# Designing a minibinder against an archaeal general stress protein

A tryptophan, set in a run of aromatic residues, marks the site studied here. The target is the general stress protein FMN-binding split barrel domain-containing protein from Candidatus Bathyarchaeota archaeon. All structures and effects come from prediction, not measurement, and real binding may differ.

Target sequence: MNEIPGLEESFKNHNVIYLITFDKDGESHSRPMTNYNKNPYGLLWFPTFRNTQKVKDIEENPKVRILFPSGDSDFFFEIEGTASFASRTEVQQKWEWWYLFWHPNQHDKFWIDRSSDHPDRIIINVEPEEARLIHRDRIDYVDKPYRTVRVREALERRK

Starting binder, 84 residues: GGIEFDYDQFDEIQAFISQFWKLLINNELKNKEEREEAIKELEKLIEEVERMMKNASEEQKKFLKFLLEKLKEMLEEVKKMLSQ

Predicted starting complex, target first:
């Protein structure tokens, strides 16, 4: 993936990014995702569930885009990439890590079978291929507002 | 009716928790307005999770209880900040 000044710093400083997927008819769907990744040039990973719009879209069309702020309220960084689904072993390992990351003091209290008994757990991998700086007025593929709660970053998007 | 468990909504709430948790541990809710706005959003999400519980299987309820507990912890933390 090509380099752009400030992209890596912005990517690792934003713990929420927007994942844009496209259905078989070319309609775009967007949602915020937790960004556990630090390196935007390596293989990215996003834990989610199988029965979601993003997974349905990726199964039909593996092209995705990732959108996050550039530091200028008028511009965003956009990463274009190809999505795939992680192996069963990676799902087991990463979902266990995810649970402990969020609740280190509750490991013994919350028993969720992490891999074998919950088939709905999935991980999206994204190979980043191209990056660009895009003006907010040129973002035309986000066709419905997500009902996510956004404290500071969402207020910037309303400006 | 036949309302299916909304895994997309689950992911949205998880993303909010991630963003908000970072704001709390980094002490980034800097003024009364931001704290009041955060309380309103946390209360709204708690209500959404409670509604999701009504149509959830027992296994799905385990995931929802996880979110609900975290949202309530964050709500109480912001309320303490506002009262100081």
């Amino acid at each position: 993936m090509n380099e752009i000044p400030g992209l890596e710093e912005s990517f690792k400083n934003h713990n929420v990014i927007y994942l844009i997927t496209f259905d078989k008819d070319g309609e775009s769907h967007s949602r915020p995702m937790t960004n556990y990744n630090k390196n935007p040039y390596g293989l990215l990973w996003f834990p989610t569930f199988r029965n979601t719009q993003k997974v349905k879209d990726i199964e039909e069309n593996p092209k995705v885009r990732i959108l996050f702020p550039s530091g200028d309220s008028d511009f965003f960084f956009e990463i274009e990439g190809t999505a795939s689904f992680a192996s069963r072993t990676e799902v087991q390992q990463k979902w266990e890590w995810w649970y402990l990351f969020w609740h280190p003091n509750q490991h013994d209290k919350f028993w969720i079978d992490r891999s074998s008994d919950h088939p709905d757990r999935i991980i999206i991998n994204v190979e980043p291929e191209e990056a660009r700086l895009i003006h907010r007025d040129r973002i035309d593929y986000v066709d419905k507002p997500y009902r996510t709660v956004r404290v500071r970053e969402a207020l910037e998007r309303r400006k | 009716g036949g309302i299916e468990f909304d895994y997309d909504q689950f992911d949205e709430i998880q993303a909010f928790i991630s963003q908000f948790w970072k704001l709390l541990i980094n002490n980034e809710l800097k003024n009364k307005e931001e704290r009041e706005e955060a309380i309103k959003e946390l209360e709204k999400l708690i209500e959404e999770v409670e509604r999701m519980m009504k149509n959830a299987s027992e296994e799905q309820k385990k995931f929802l209880k996880f979110l609900l507990e975290k949202l309530k912890e964050m709500l109480e933390e912001v309320k303490k900040m506002l009262s100081q």

The binder has three helices, and the first provides most of the interface. Each mutant is compared with the baseline, the best design so far. Positions always belong to the binder, while residues written like F49 belong to the target unless marked otherwise.

## 1. Positions 7 and 28

The swaps are Y to Q at position 7, whose tyrosine rests on F49 and hydrogen-bonds to D120, and E to R at position 28, a loop residue salt-bridged to R152. According to the structural model, the pair decreases binding. No reliable complex emerges. Losing the ring and placing like charges together may both contribute.

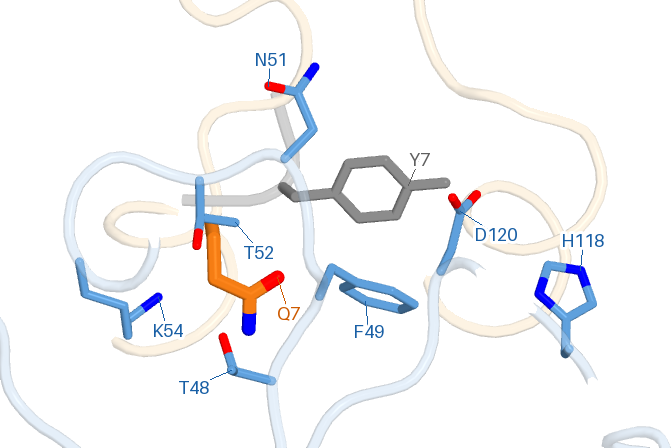
Y to Q at position 7, with the old side chain gray, the new one orange, and target residues including F49 and D120 blue. The close-ups each come from a single predicted structure, whose polar contacts are dashed; the text follows the consensus of the predictions, so the two can differ.

## 2. Positions 7, 10, 59 and 62

Y to S at position 7 and F to W at position 10 alter rings touching F49. They come with E to Q at position 59, beside H118, and K to Y at position 62, which has no stable contact. This mutant is probably a much weaker binder than the baseline. Its placement is uncertain, but serine may be too small, or tryptophan too bulky, beside F49.

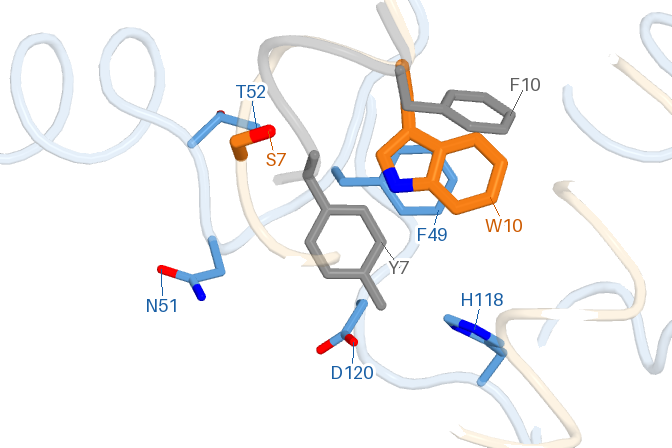
Y to S at position 7 and F to W at position 10, overlaid on the earlier pose near F49 and D120.

## 3. Position 10

Consider F to M at position 10, where the ring lies against F49. Predicted affinity is greatly raised, and the mutant becomes the baseline. Methionine keeps F49 and reaches W97, while binder D11 and Q14 gain hydrogen bonds to W97 and T34, respectively. A flexible hydrophobic chain probably fits among these aromatics better than a rigid ring.

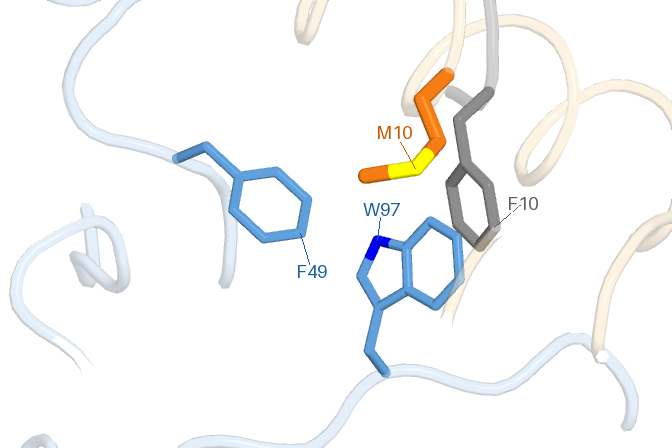
F to M at position 10, with F49 and W97.

## 4. Position 7

Y to P at position 7 replaces the tyrosine touching F49 and D120. In the modelled complex, this is a strongly affinity-reducing change. The binder has no dependable placement. Proline offers neither an aromatic face nor a hydroxyl, and may also disturb the start of helix 1.

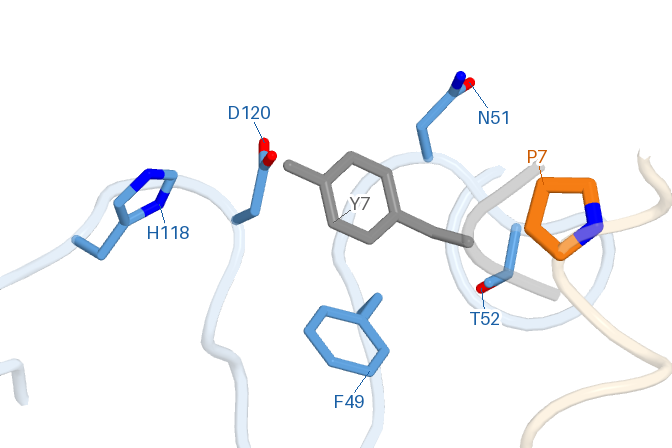
Y to P at position 7, near F49 and D120.

## 5. Positions 18, 22, 63 and 66

Helix 1 takes S to N at position 18, which touches N15, T34 and Y99, and K to Q at position 22, which touches N13 and W102. Helix 3 takes F to Y at position 63, against F49, W95, W97 and I112, and F to V at position 66, against W97, Y99, F110 and I112. The binder is expected to hold on more tightly, and all four swaps are kept.

The tyrosine preserves the ring's packing and adds a hydrogen bond to R121. Glutamine bonds to the N13 and N15 backbones, asparagine retains T34, and valine meets W98, F110 and I112. The added hydrogen bonds may help, although no swap is isolated.

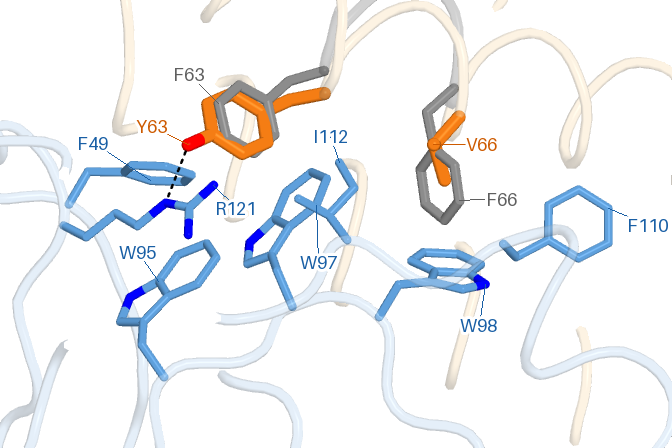
F to Y at position 63 and F to V at position 66, with F49, W98, F110 and R121.

## 6. Positions 12 and 20

The swaps are E to I at position 12, against R31 and Y146, and F to Y at position 20, which lacks a stable partner. According to the model, they increase binding, and both enter the baseline. Isoleucine adds P32, while position 20 still makes no lasting contact. Nonpolar packing on the proline ring is a plausible reason, but the two effects cannot be separated.

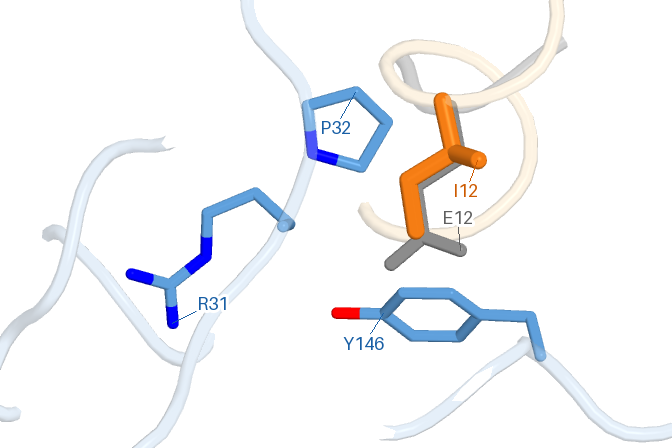
E to I at position 12, with R31, P32 and Y146.

## 7. Position 7

Y to P at position 7 now replaces a tyrosine touching F49, N51 and D120. The mutant is probably a much weaker binder than the baseline. Proline reaches only T52, and the binder shifts, suggesting that the tyrosine anchors this end of helix 1.

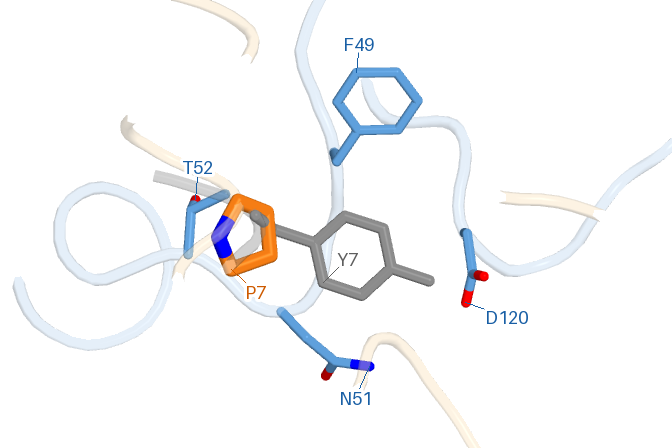
Y to P at position 7, with F49, N51, T52 and D120.

## 8. Positions 4, 8, 16 and 20

Consider E to G at position 4, grazing N51; D to Y at position 8, on T52 and Q53; F to Y at position 16, on P32, V149 and V151; and Y to F at position 20, without a partner. Predicted affinity is sharply lowered, and no clear binding arrangement emerges. Tyrosine may crowd position 8 or bury a hydroxyl in the nonpolar patch facing position 16.

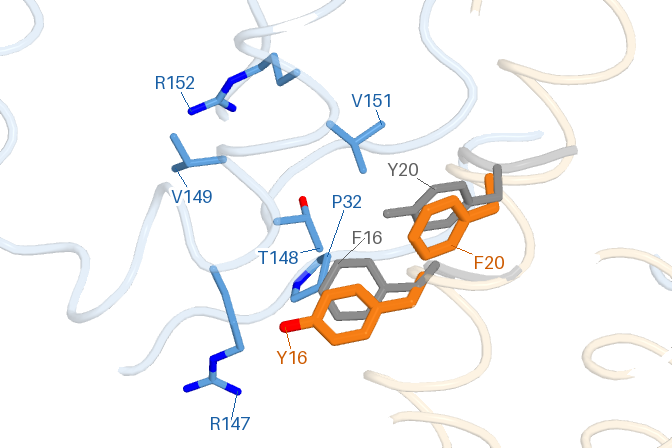
F to Y at position 16 and Y to F at position 20, with P32, V149 and V151.

## 9. Positions 8, 41, 63 and 70

This mutant combines D to T at position 8, bonded to the Q53 backbone; E to W at position 41, on R150 and V151; Y to E at position 63, among F49, W95 and W98; and K to F at position 70, bonded to Q106. The computed change is strongly affinity-reducing. The complex is too uncertain to interpret, though a charge among aromatic rings is likely costly.

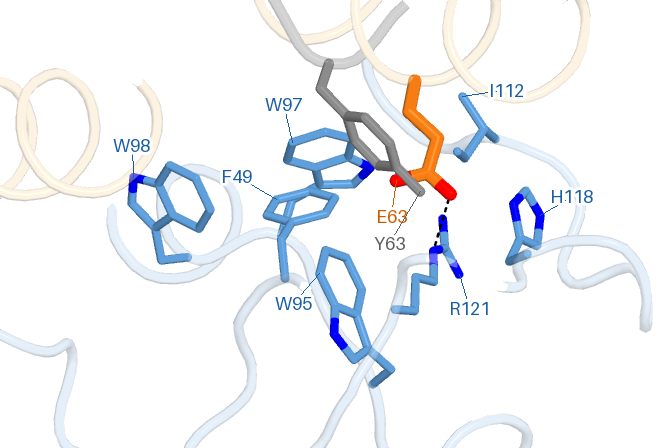
Y to E at position 63, with F49, W95, W98 and R121.

## 10. Positions 11 and 17

D to E at position 11 lengthens an acid bonded to T48, K54 and W98, and I to V at position 17 shortens a chain touching F101. The binder is expected to hold on more loosely. It shifts, glutamate keeps T48 and K54 but loses W98, and valine only brushes W102. Side-chain length may matter at either position.

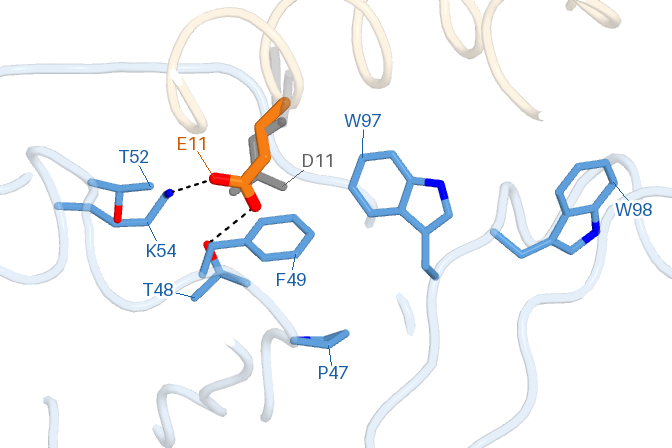
D to E at position 11, with T48, K54 and W98.

## 11. Positions 20 and 59

The swaps are Y to R at position 20, without a partner, and E to L at position 59, hydrogen-bonded to H118. According to the model, they greatly decrease binding. Leucine touches H118 but cannot bond to it, arginine finds no partner, and the binder shifts, losing contacts with W98. The local changes do not explain so large a drop.

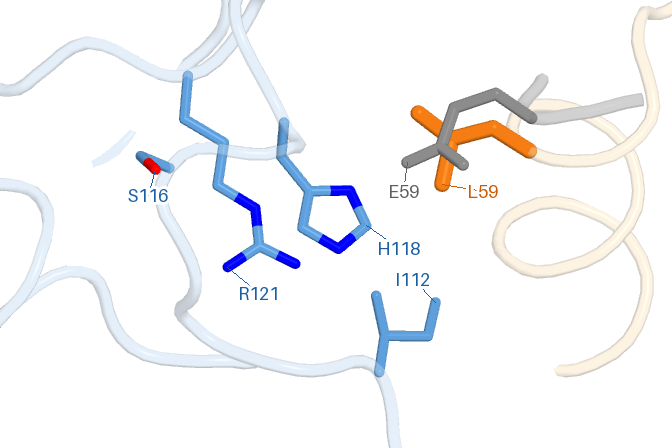
E to L at position 59, with I112 and H118.

## 12. Positions 12, 22, 25 and 48

This mutant carries I to D at position 12, on R31, P32 and Y146; Q to G at position 22, bonded to N13 and N15; I to E at position 25, grazing H103; and E to D at position 48, without a partner. It is probably a weaker binder than the baseline. The binder shifts, and position 48 gains a salt bridge to R147. Reduced packing at position 12 and lost hydrogen bonds at position 22 may outweigh that gain.

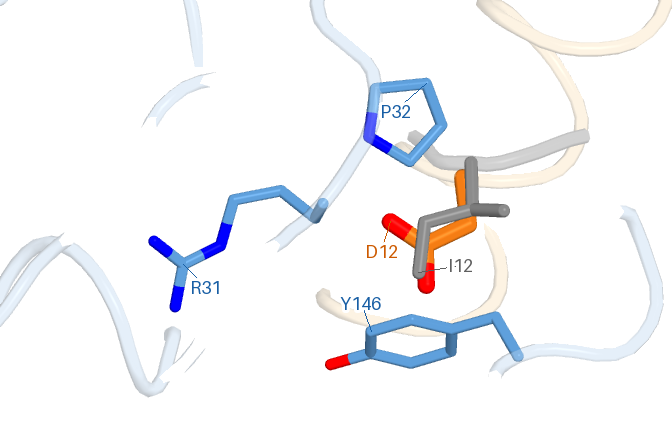
I to D at position 12, with R31, P32 and Y146.

## 13. Positions 14 and 67

Consider Q to M at position 14, hydrogen-bonded to T34, Y36 and the W98 backbone, with L to S at position 67, against W98 and F101. Predicted affinity is lowered. Methionine rests on W98 without the amide's bonds, and serine makes no stable contact. Either loss could account for the result.

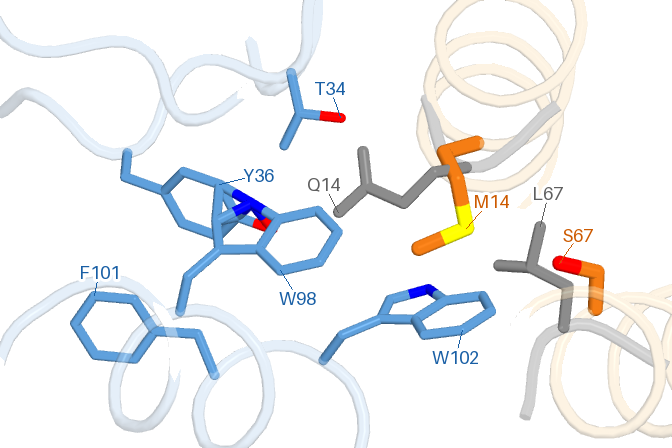
Q to M at position 14 and L to S at position 67, with T34, Y36, W98 and F101.

## 14. Positions 12, 14, 21 and 34

The swaps are I to D at position 12, on the P32 patch; Q to M at position 14, bonded to T34, Y36 and W98; W to E at position 21, against H103; and E to Y at position 34, without a partner. The modelled change is strongly affinity-reducing. In the shifted complex, aspartate loses contact, methionine meets W97 and Y99, glutamate meets W102, and tyrosine meets R152. These contacts apparently cannot replace the lost packing and hydrogen bonds.

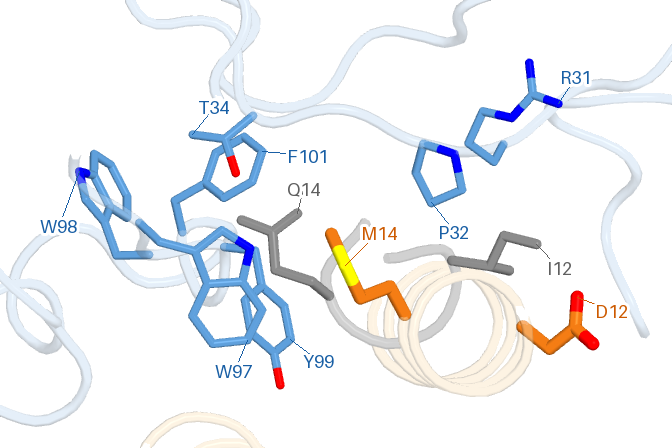
Q to M at position 14 and I to D at position 12, with P32, T34, W97 and W98.

## 15. Positions 41, 48, 63 and 69

This mutant combines E to A at position 41, on R150 and V151; E to T at position 48, without a partner; Y to H at position 63, bonded to R121; and E to A at position 69, grazing K109 and F110. The binder is expected to hold on far more loosely. It shifts, and position 41 disengages. Histidine stays among the aromatics but loses W98 and R121, perhaps because its reach is shorter.

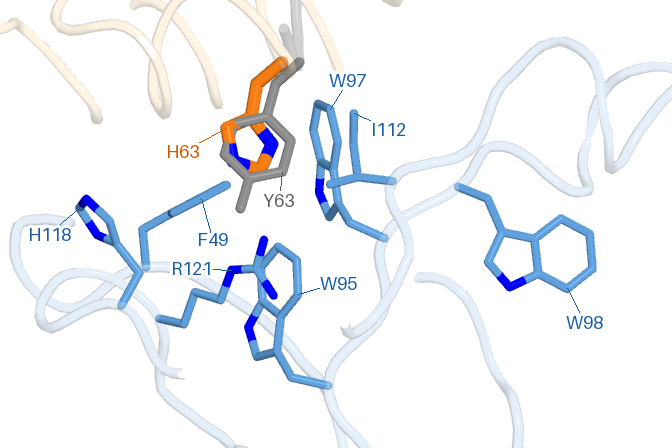
Y to H at position 63, with W97, W98 and R121.

## 16. Positions 10, 16, 34 and 63

M to R at position 10 and Y to I at position 63 alter residues touching F49 and W98. They accompany F to Y at position 16, on P32, V149 and V151, and E to D at position 34, without a partner. According to the model, binding decreases greatly. No trustworthy complex results, though burying arginine among aromatics is one possible cause.

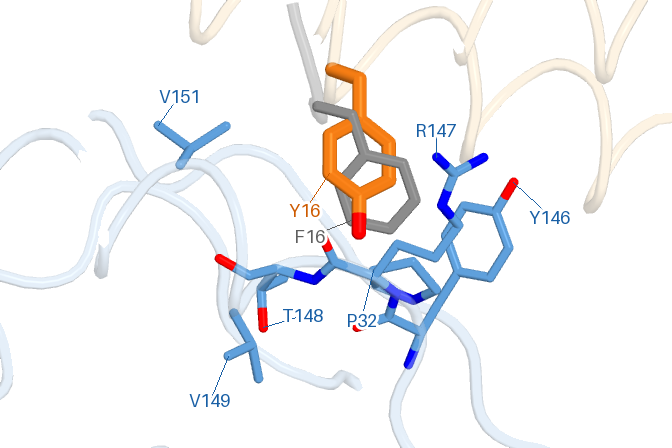
F to Y at position 16, with P32, V149 and V151.

## 17. Positions 11, 14, 21 and 63

D to E at position 11, Q to M at position 14 and Y to F at position 63 all alter residues touching W98. W to K at position 21 replaces the partner of H103. The mutant is probably a much weaker binder than the baseline. Glutamate keeps T48 and K54, methionine makes no hydrogen bonds, lysine disengages, and phenylalanine moves from F49 toward W102 and H103. The missing hydrogen bonds may let the binder slip.

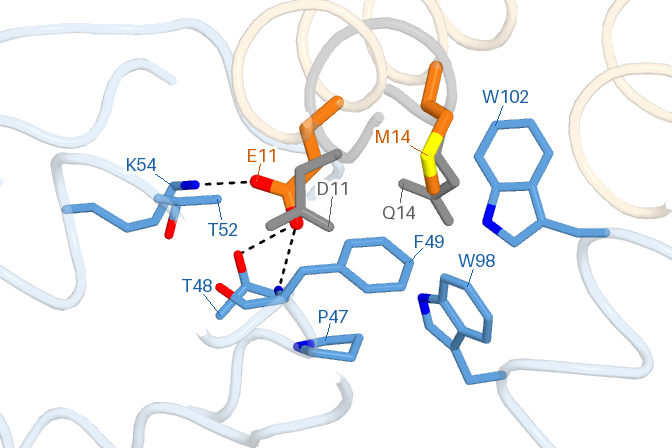
D to E at position 11 and Q to M at position 14, with T48, K54, W98 and W102.

## 18. Positions 7 and 23

Consider Y to P at position 7, on F49, N51 and D120, with L to A at position 23, grazing R152. Predicted affinity is sharply lowered. The binder shifts, proline touches only N51 and T52, and alanine has no stable contact. The proline probably suffices to explain this, given its effect alone.

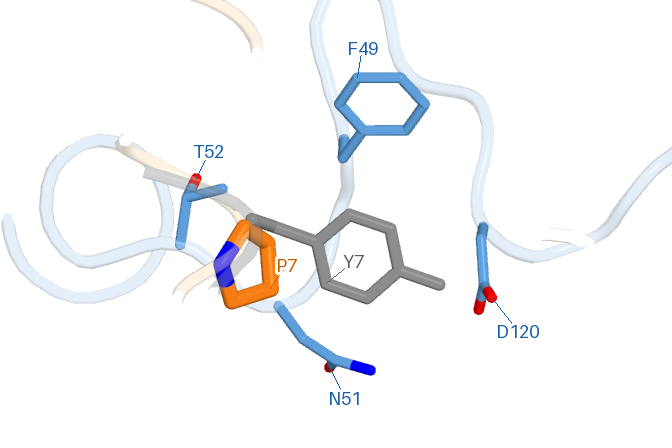
Y to P at position 7, with F49, N51, T52 and D120.

## The best design and what the predictions favor

Mutant 6 is the best design, with a confidently modelled interface and far stronger predicted binding than the starting binder. It carries the swaps of mutants 3, 5 and 6.

Final sequence: GGIEFDYDQMDIIQAFINQYWQLLINNELKNKEEREEAIKELEKLIEEVERMMKNASEEQKKYLKVLLEKLKEMLEEVKKMLSQ

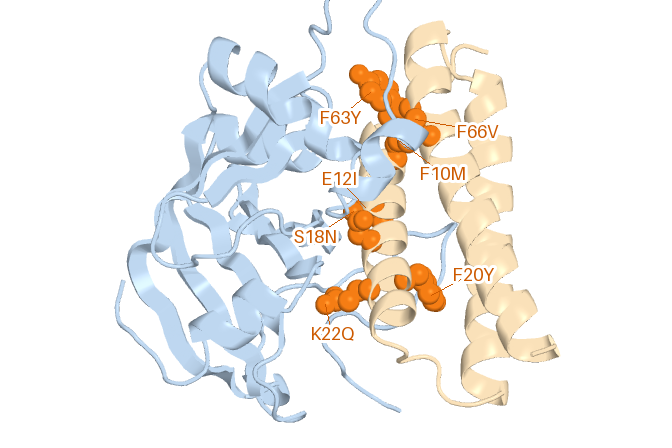
The final complex, with the target pale blue, the binder pale orange, and side chains that differ from the start as orange spheres.

The predictions favor a binder that surrounds F49 and W98. Position 7 suits tyrosine, which covers F49 and bonds to D120, and position 10 suits flexible methionine over phenylalanine. Only these preferences rest on single swaps.

Combined swaps point to tyrosine at position 63, reaching R121, and to a short acid at position 11 and an amide at position 14, both bonding to W98. Around this core, the favored design has nonpolar side chains at positions 12 and 16 against P32, and at positions 17, 66 and 67 against F101. Tryptophan at position 21 meets H103, and amides at positions 18 and 22 supply further hydrogen bonds.

The predictions disfavor proline at position 7, along with combinations that put charge at positions 10, 12 or 63 or remove the core's hydrogen bonds. Even conservative swaps warrant care, since small changes in length can move the binder off its contacts with W98.